A helical minibinder on the strands of LptA

The binder covered a long stretch of β-strands and adjoining loops on LptA, a lipopolysaccharide export protein from Rhodobacterales. Aliphatic and aromatic side chains lay among polar ones on this surface, and the 65-residue binder met it with three helices. Every structure and effect on binding described here was a computational judgment, not a measurement.

Target sequence: MTRLGLLPFALSLLMTGPALAQTGFGRAQDVGQPVEVTADTLQVDQKTGLATFSGHVLIGQGEMRLSADKVTVIYAQGNAQKISKLSAQGNVTLASGQDAAEAQTADYDVASGNVVLKGDVLLTQSGNVLAGDTVTVNLASGTANASGRVRSVLQPGKK

Starting binder: SEEQEEMLRQFEEAMREFEEELRRRGITDSEEIMLHMAILALAYLLQMIMGPRGFFRFVFDALFQ

Folding the sequences together gives this model.
């Protein structure tokens, strides 16, 4: 039980340097900051290729933060080196600097490049707000779509 | 998504090298290795989703115009 509580320090030390720096594209400019992960429980299942973080999940690196009730990393066909999906469920919050998103779920499908937020989606940028049922972004094409009772709120008046 | 596939290939190579480093440091239990690999994967995915070419960039360029 308690052995999982010590992993953030060891992993942070192992992640900041050698593996990503050796790729020539995985340089530390985006991954040079320590990564912190906290959760109530963590389960790793080799047979199903799942790593599940449950309960008060918080993942952070620099300005980037993700929180959720549950986060699952899904690997392709039992291949620990090939990630298929990331799924965050329950009270999902994404933040990067002044930008924030809230939803009931967030799913990332690596093969398609799609990030889908569902359920009472609220996006905020410096006071501008967009709300909707579903927001989809394709990271490869740079396209975004919002659907389902879409509303936006701009900052009131000029100041 | 040719750009996405190249990023994935680079990520897969980085994860393989990270696994080798864990083994060189004496971490050989398979569940412990998978745990470290999962956290590295989350950090990488966090960067792909929320980094400079990520979700917020595209959302605000497309939807808040």
């Amino acid at each position: 039980m308690t052995r999982l509580g010590l992993l953030p320090f060891a992993l942070s030390l192992l992640m900041t340097g050698p593996a990503l720096a050796q790729t020539g594209f995985g340089r530390a400019q985006d991954v040079g900051q320590p990564v912190e992960v906290t959760a109530d429980t963590l389960q790793v299942d080799q047979k199903t290729g799942l790593a599940t973080f449950s309960g008060h999940v918080l993942i952070g690196q620099g300005e980037m933060r993700l929180s959720a009730d549950k986060v699952t990393v899904i690997y392709a066909q039992g291949n620990a080196q090939k990630i298929s999906k990331l799924s965050a469920q329950g009270n999902v919050t994404l933040a990067s600097g002044q930008d924030a998103a809230e939803a009931q779920t967030a799913d990332y499908d690596v093969a398609s490049g799609n990030v889908v937020l569902k359920g009472d989606v609220l996006l905020t940028q410096s006071g501008n707000v967009l709300a909707g049922d579903t927001v989809t972004v394709n990271l490869a094409s740079g396209t975004a779509n919002a659907s389902g009772r879409v509303r936006s709120v701009l900052q009131p008046g000029k100041k | 998504s040719e750009e996405q596939e190249e990023m994935l290939r680079q990520f897969e190579e980085a994860m393989r090298e990270f696994e080798e480093e864990l083994r060189r440091r004496g971490i050989t239990d398979s569940e412990e290795i998978m745990l470290h690999m999962a956290i590295l994967a989350l950090a990488y995915l966090l960067q792909m989703i929320m980094g400079p070419r990520g979700f917020f960039r595209f959302v605000f360029d497309a939807l808040f115009q």

Each variant was compared with the parent sequence, meaning the best design at that point. Its replacements were carried forward only if it became the parent sequence itself.

Variant 1. Met15His replaced a first-helix methionine that grazed target Tyr75, Ala80 and Ile83. Predicted affinity declined. No reliable complex emerged, and such light contacts did not explain the loss.

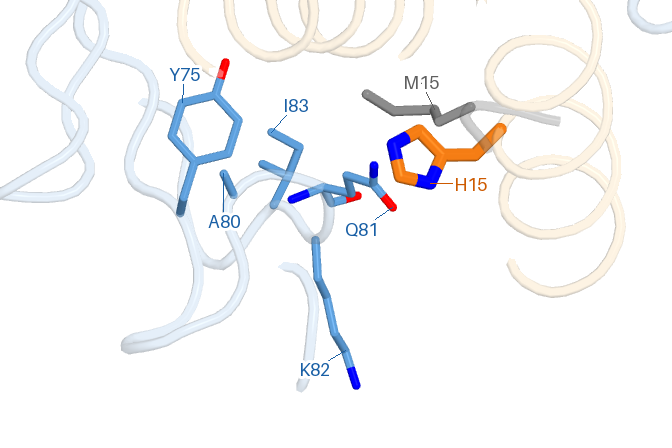
Met15His near target Tyr75, Ala80 and Ile83, with the old side chain gray, the new one orange and target residues blue. The close-ups each come from a single predicted structure, whose polar contacts are dashed; the text counts only contacts that most of the models share.

Variant 2. Arg16His altered a first-helix contact with target Gln81, while Gln47Val replaced a second-helix residue that touched target Asp30 and hydrogen-bonded to Gln61. The binder was predicted to bind far less strongly, and its placement became uncertain. Valine cannot make that side-chain hydrogen bond, although either replacement could have been responsible.

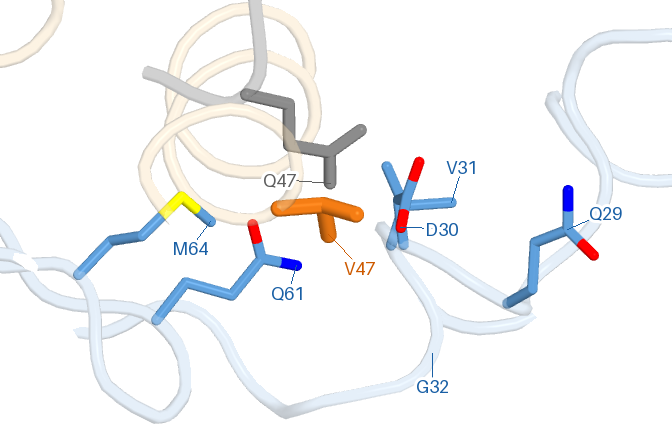
Gln47Val, overlaid on the earlier pose, near target Asp30 and Gln61.

Variant 3. Ile39Gln and Ile49Leu changed second-helix contacts with target Leu11 and Tyr108, respectively, while Leu63Tyr and Phe64Leu changed C-terminal residues resting on target Leu130 and its neighbors. Together they were predicted to leave a much poorer binder. Without a dependable pose, the cause remained unassigned.

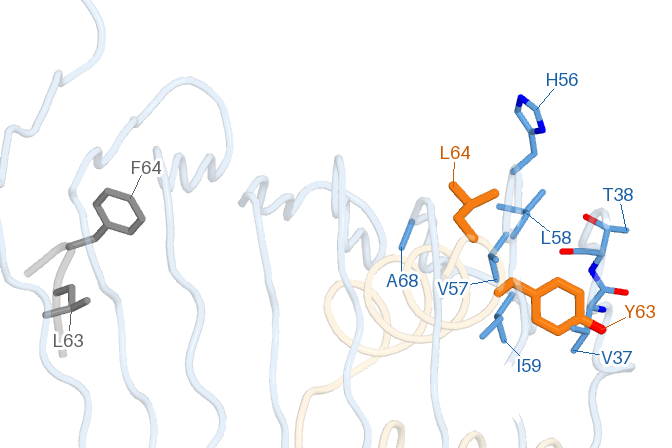
Leu63Tyr and Phe64Leu, overlaid on the earlier pose, with target Val37, His56 and Ile59.

Variant 4. In the second helix, His36Arg replaced a residue with no steady target contact, and Leu46Phe one lying against target Ile59, Gly60 and Met64. Computed affinity held roughly steady. The new ring met target Met64, Arg65, Leu66 and Leu94, but contacts lost elsewhere with target Ile83 and Tyr108 may have offset any benefit.

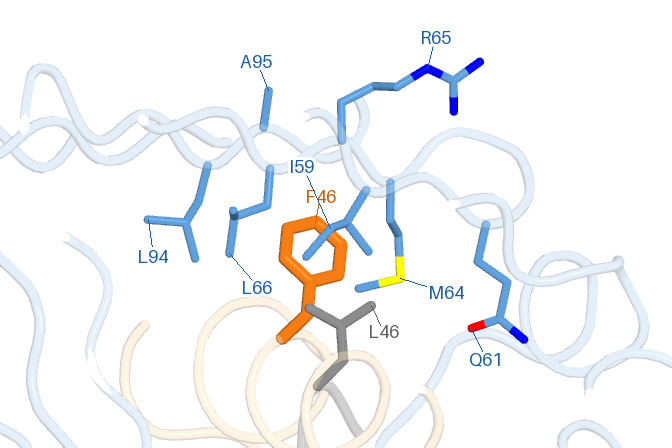
Leu46Phe among target Met64, Arg65, Leu66 and Leu94.

Variant 5. Phe11Tyr, at a first-helix contact with target Ile83, accompanied Met15His at the lightly engaged position one turn away. The binder was predicted to bind far more strongly and became the parent sequence. Tyr11 kept the contact with target Ile83, and His15 settled against target Gln81. Since Met15His alone had been unfavorable, the tyrosine apparently either outweighed its cost or helped the histidine fit.

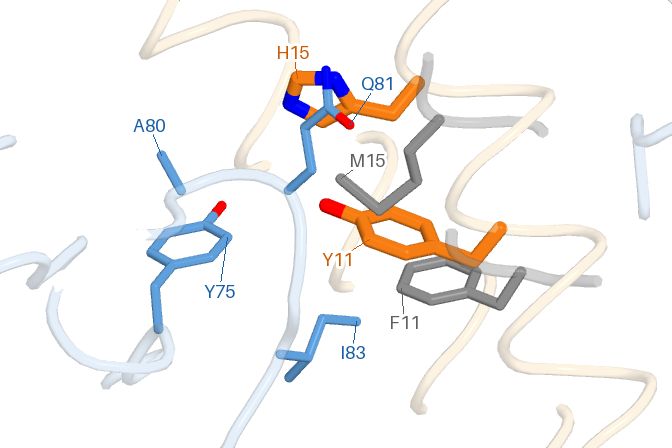
Phe11Tyr and Met15His beside target Ala80, Gln81 and Ile83.

Variant 6. Ile49Pro replaced a second-helix contact with target Tyr108, and Phe64Asn removed a loop ring spanning target Leu123, Gln125, Asn128, Val129 and Leu130. The prediction was a much poorer binder, with no trustworthy pose. Proline may have disturbed the helix and asparagine forfeited nonpolar packing, but their effects were not separated.

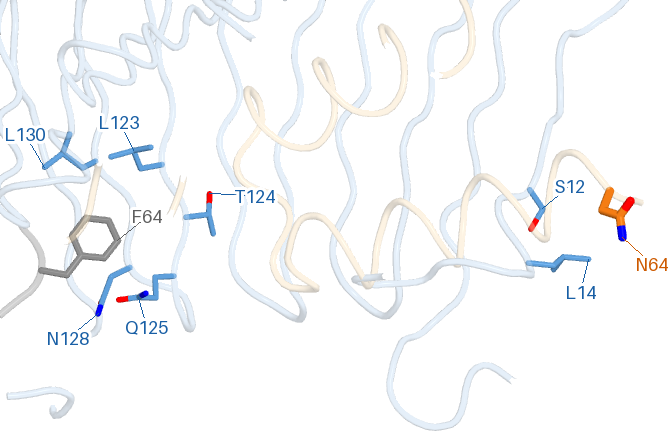
Phe64Asn, overlaid on the earlier pose, near target Leu123, Asn128 and Leu130.

Variant 7. Glu21Lys reversed a first-helix charge with no steady target partner, and Ala38Leu enlarged a second-helix residue facing target Phe53. Predicted affinity fell sharply. Leu38 reached target Leu42, Ala51, Phe53 and Tyr75, but binder Ile39 and Ala41 lost contacts, and binder Ser30 lost its hydrogen bond to target Gln46. The extra bulk plausibly wedged the helix away.

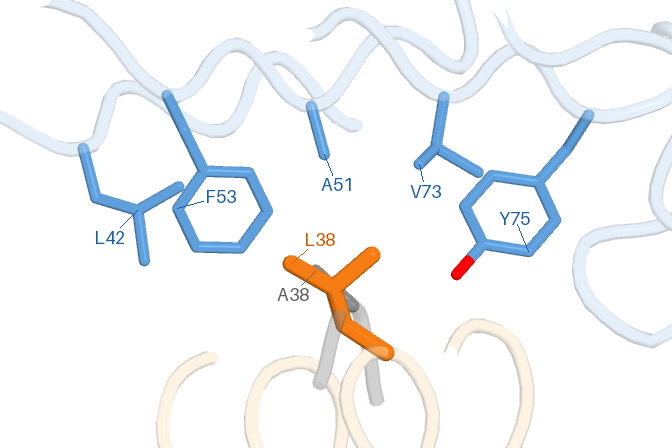
Ala38Leu against target Leu42, Ala51, Phe53 and Tyr75.

Variant 8. Gln10Tyr, at a first-helix position without steady contacts, was paired with Phe64Asn at the patch around target Leu130. Binding was expected to be far weaker. Tyr10 found no partner, Asn64 merely brushed target Leu154, and the binder shifted, suggesting that the ring had helped anchor it.

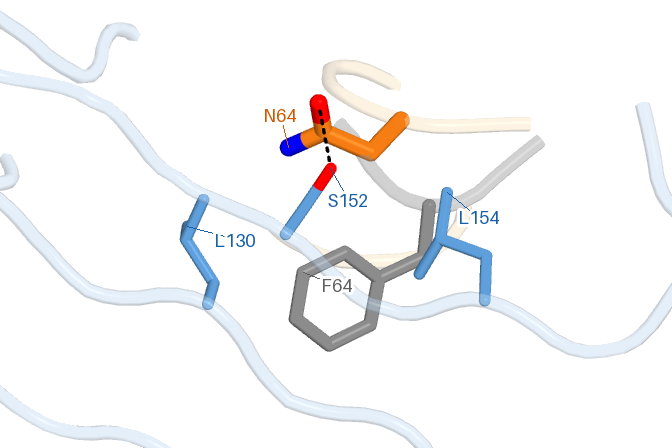
Phe64Asn near target Leu130 and Leu154, with the old binder overlaid on the new pose.

Variant 9. Leu35Lys replaced a second-helix residue touching target Leu4 and Leu42. It was predicted to give a better binder, which became the parent sequence. Lys35 lay along target Leu42 and Val44. Its methylene chain probably preserved nonpolar packing while its charged tip could remain in water.

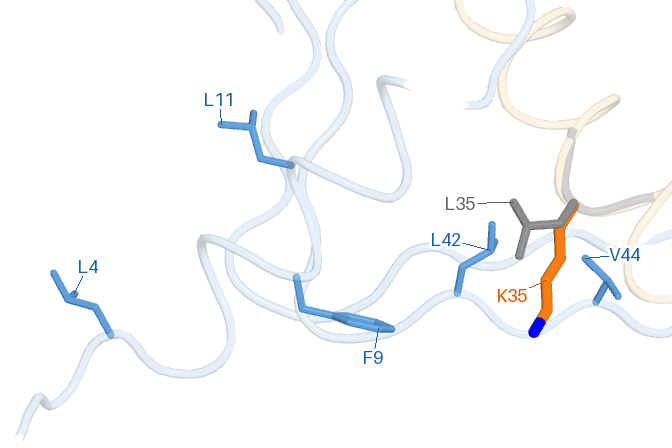
Leu35Lys with target Leu4, Leu42 and Val44.

Variant 10. Phe64Ser alone removed the ring resting on target Leu123, Asn128, Val129 and Leu130. Modelled affinity declined. Serine made no lasting contact, and binder Ala62 and Leu63 lost their contacts with target Ala144 and Asn145, respectively. A small polar residue seemed unable to hold this end down.

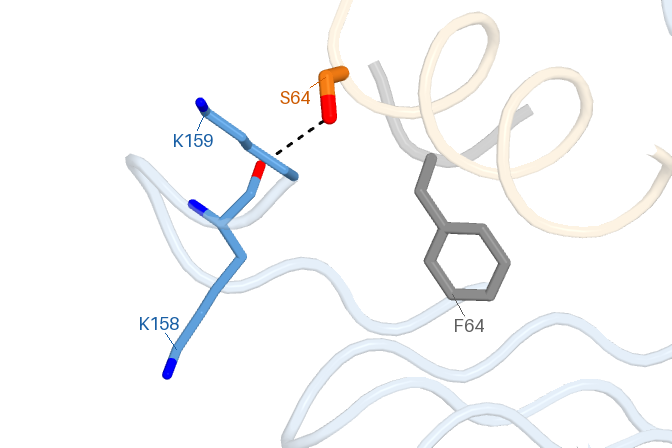
Phe64Ser with target Lys158 and Lys159, the old binder overlaid on the new pose.

Variant 11. Phe56Gln replaced a third-helix ring covering target Leu94 to Ser96 and Asp99 to Ala101. The binder was predicted to bind much less strongly. Glutamine hydrogen-bonded to target Ser96 and Asp99, but such bonds compete with water and apparently could not repay the loss of broad packing.

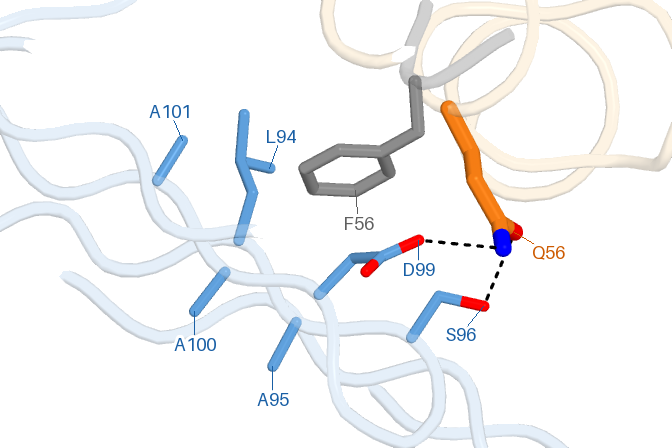
Phe56Gln beside target Leu94, Ser96 and Asp99.

Variant 12. Lys35Arg, Leu42Pro and Met50Phe altered second-helix residues whose partners included target Val44, Phe53 and Met64, respectively, while Leu63Val shortened a residue touching target Leu130 and Ala144 to Ala146. The set was predicted to leave a far poorer binder. Arg35 hydrogen-bonded to the target backbone and Phe50 spread further, but Pro42 lost target Val37, and Val63 kept only target Leu130. A mid-helix proline was a plausible cause, though it was not tested alone.

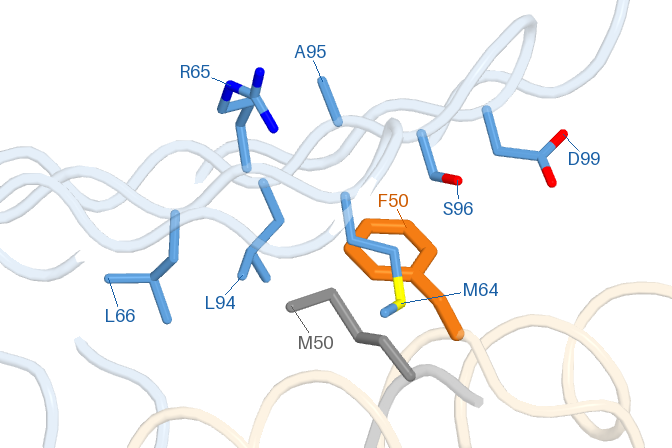
Met50Phe among target Met64, Leu94, Ser96 and Asp99.

Variant 13. Gln47Tyr and Met50Gln changed second-helix residues, the former touching target Val31 and the latter Met64 and Leu94. Computed affinity dropped steeply. Tyr47 made only glancing contacts, and Gln50 kept only target Met64. A poorly seated ring, a polar amide at a nonpolar site, or both may have been responsible.

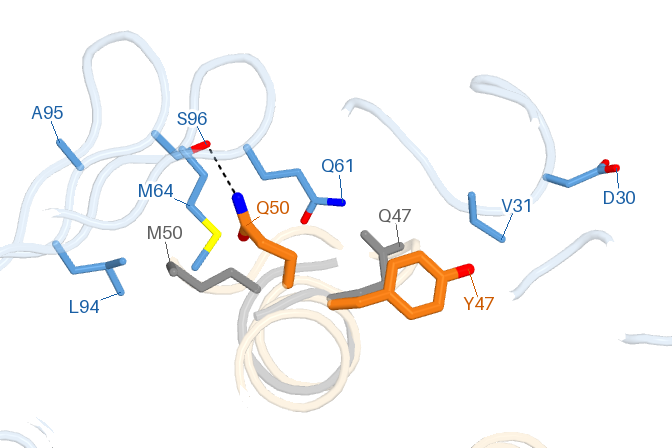
Gln47Tyr and Met50Gln near target Val31, Met64 and Leu94.

Variant 14. Phe18Leu and Ser30Pro changed first- and second-helix positions with little or no target contact. They accompanied Leu46Phe, whose leucine touched target Ile59 to Gln61, Met64 and Leu66, and Phe58Lys, whose third-helix ring touched target Val137, Leu139 and Gly142. The binder was predicted to bind more strongly and became the parent sequence. Phe46 added target Arg65, and Lys58 retained the ring's partners. Fuller packing may have helped, but Leu46Phe had brought no net gain alongside His36Arg, and no single replacement could be credited.

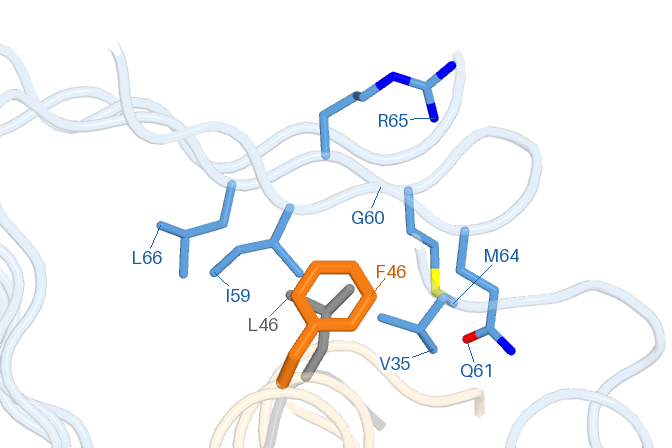
Leu46Phe against target Ile59, Met64, Arg65 and Leu66.

Variant 15. Glu21Asp, outside the interface, joined Ile39Val and Met50Ser, which shortened second-helix residues touching target Phe53 and Leu94, respectively, and Phe55Tyr, at a third-helix ring nestled among target Val115, Leu117, Leu123 and Val137. The prediction was a poorer binder. Both shortened residues lost contacts, and Tyr55 touched only target Leu139. Its hydroxyl may have been unwelcome in the nonpolar cluster, although the other losses could also have mattered.

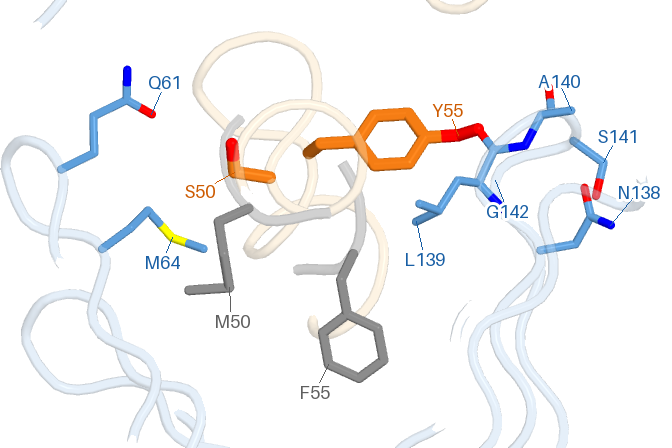
Phe55Tyr and Met50Ser with target Met64 and Leu139, the old binder overlaid on the new pose.

Variant 16. Tyr44Phe changed a second-helix residue grazing target Arg27, and Phe64Ile replaced the ring on the patch around target Leu130. Predicted affinity stayed about level. Phe44 brushed target Phe25, and Ile64 retained target Asn128 and Leu130, suggesting that another bulky nonpolar residue could serve there.

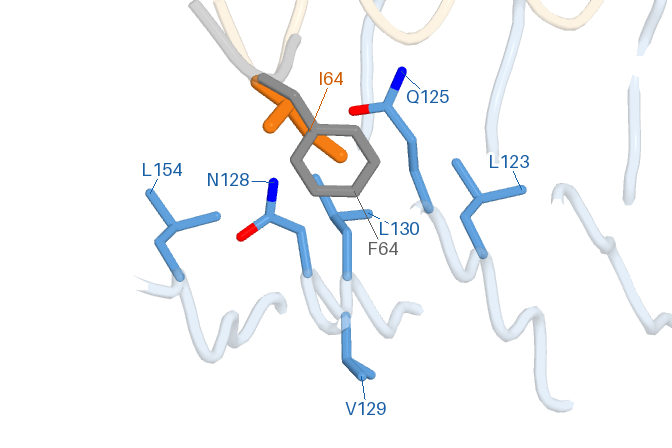
Phe64Ile beside target Leu123, Asn128 and Leu130.

The best design overall was variant 14, predicted to bind far better than the starting binder. It carried Phe11Tyr, Met15His, Phe18Leu, Ser30Pro, Leu35Lys, Leu46Phe and Phe58Lys.

Final binder: SEEQEEMLRQYEEAHRELEEELRRRGITDPEEIMKHMAILALAYLFQMIMGPRGFFRKVFDALFQ

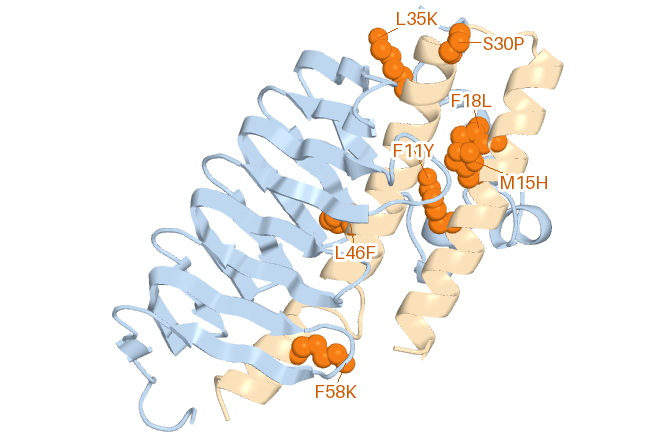
The final complex, with the target pale blue, the binder pale orange and side chains differing from the start as orange spheres.

The predictions favored a long nonpolar face against the LptA strands. Binder Leu42, Leu45, Phe46 and Met50 carried the second helix's packing, while Phe55, Phe56, Leu63 and a bulky nonpolar residue at position 64 continued it toward the C-terminus. In the first helix, Tyr11 and His15 were favored together, with the tyrosine hydrogen-bonded to the backbone of target Ala80 in the final model. Lysine suited binder position 35 and was tolerated at 58. The clearest replacements to avoid were glutamine at 56 and serine at 64, which traded broad packing for polarity. On the less direct evidence of combined replacements, the predictions also favored keeping position 38 small, retaining Gln47, Met50 and Phe55, and avoiding proline at 42 and 49.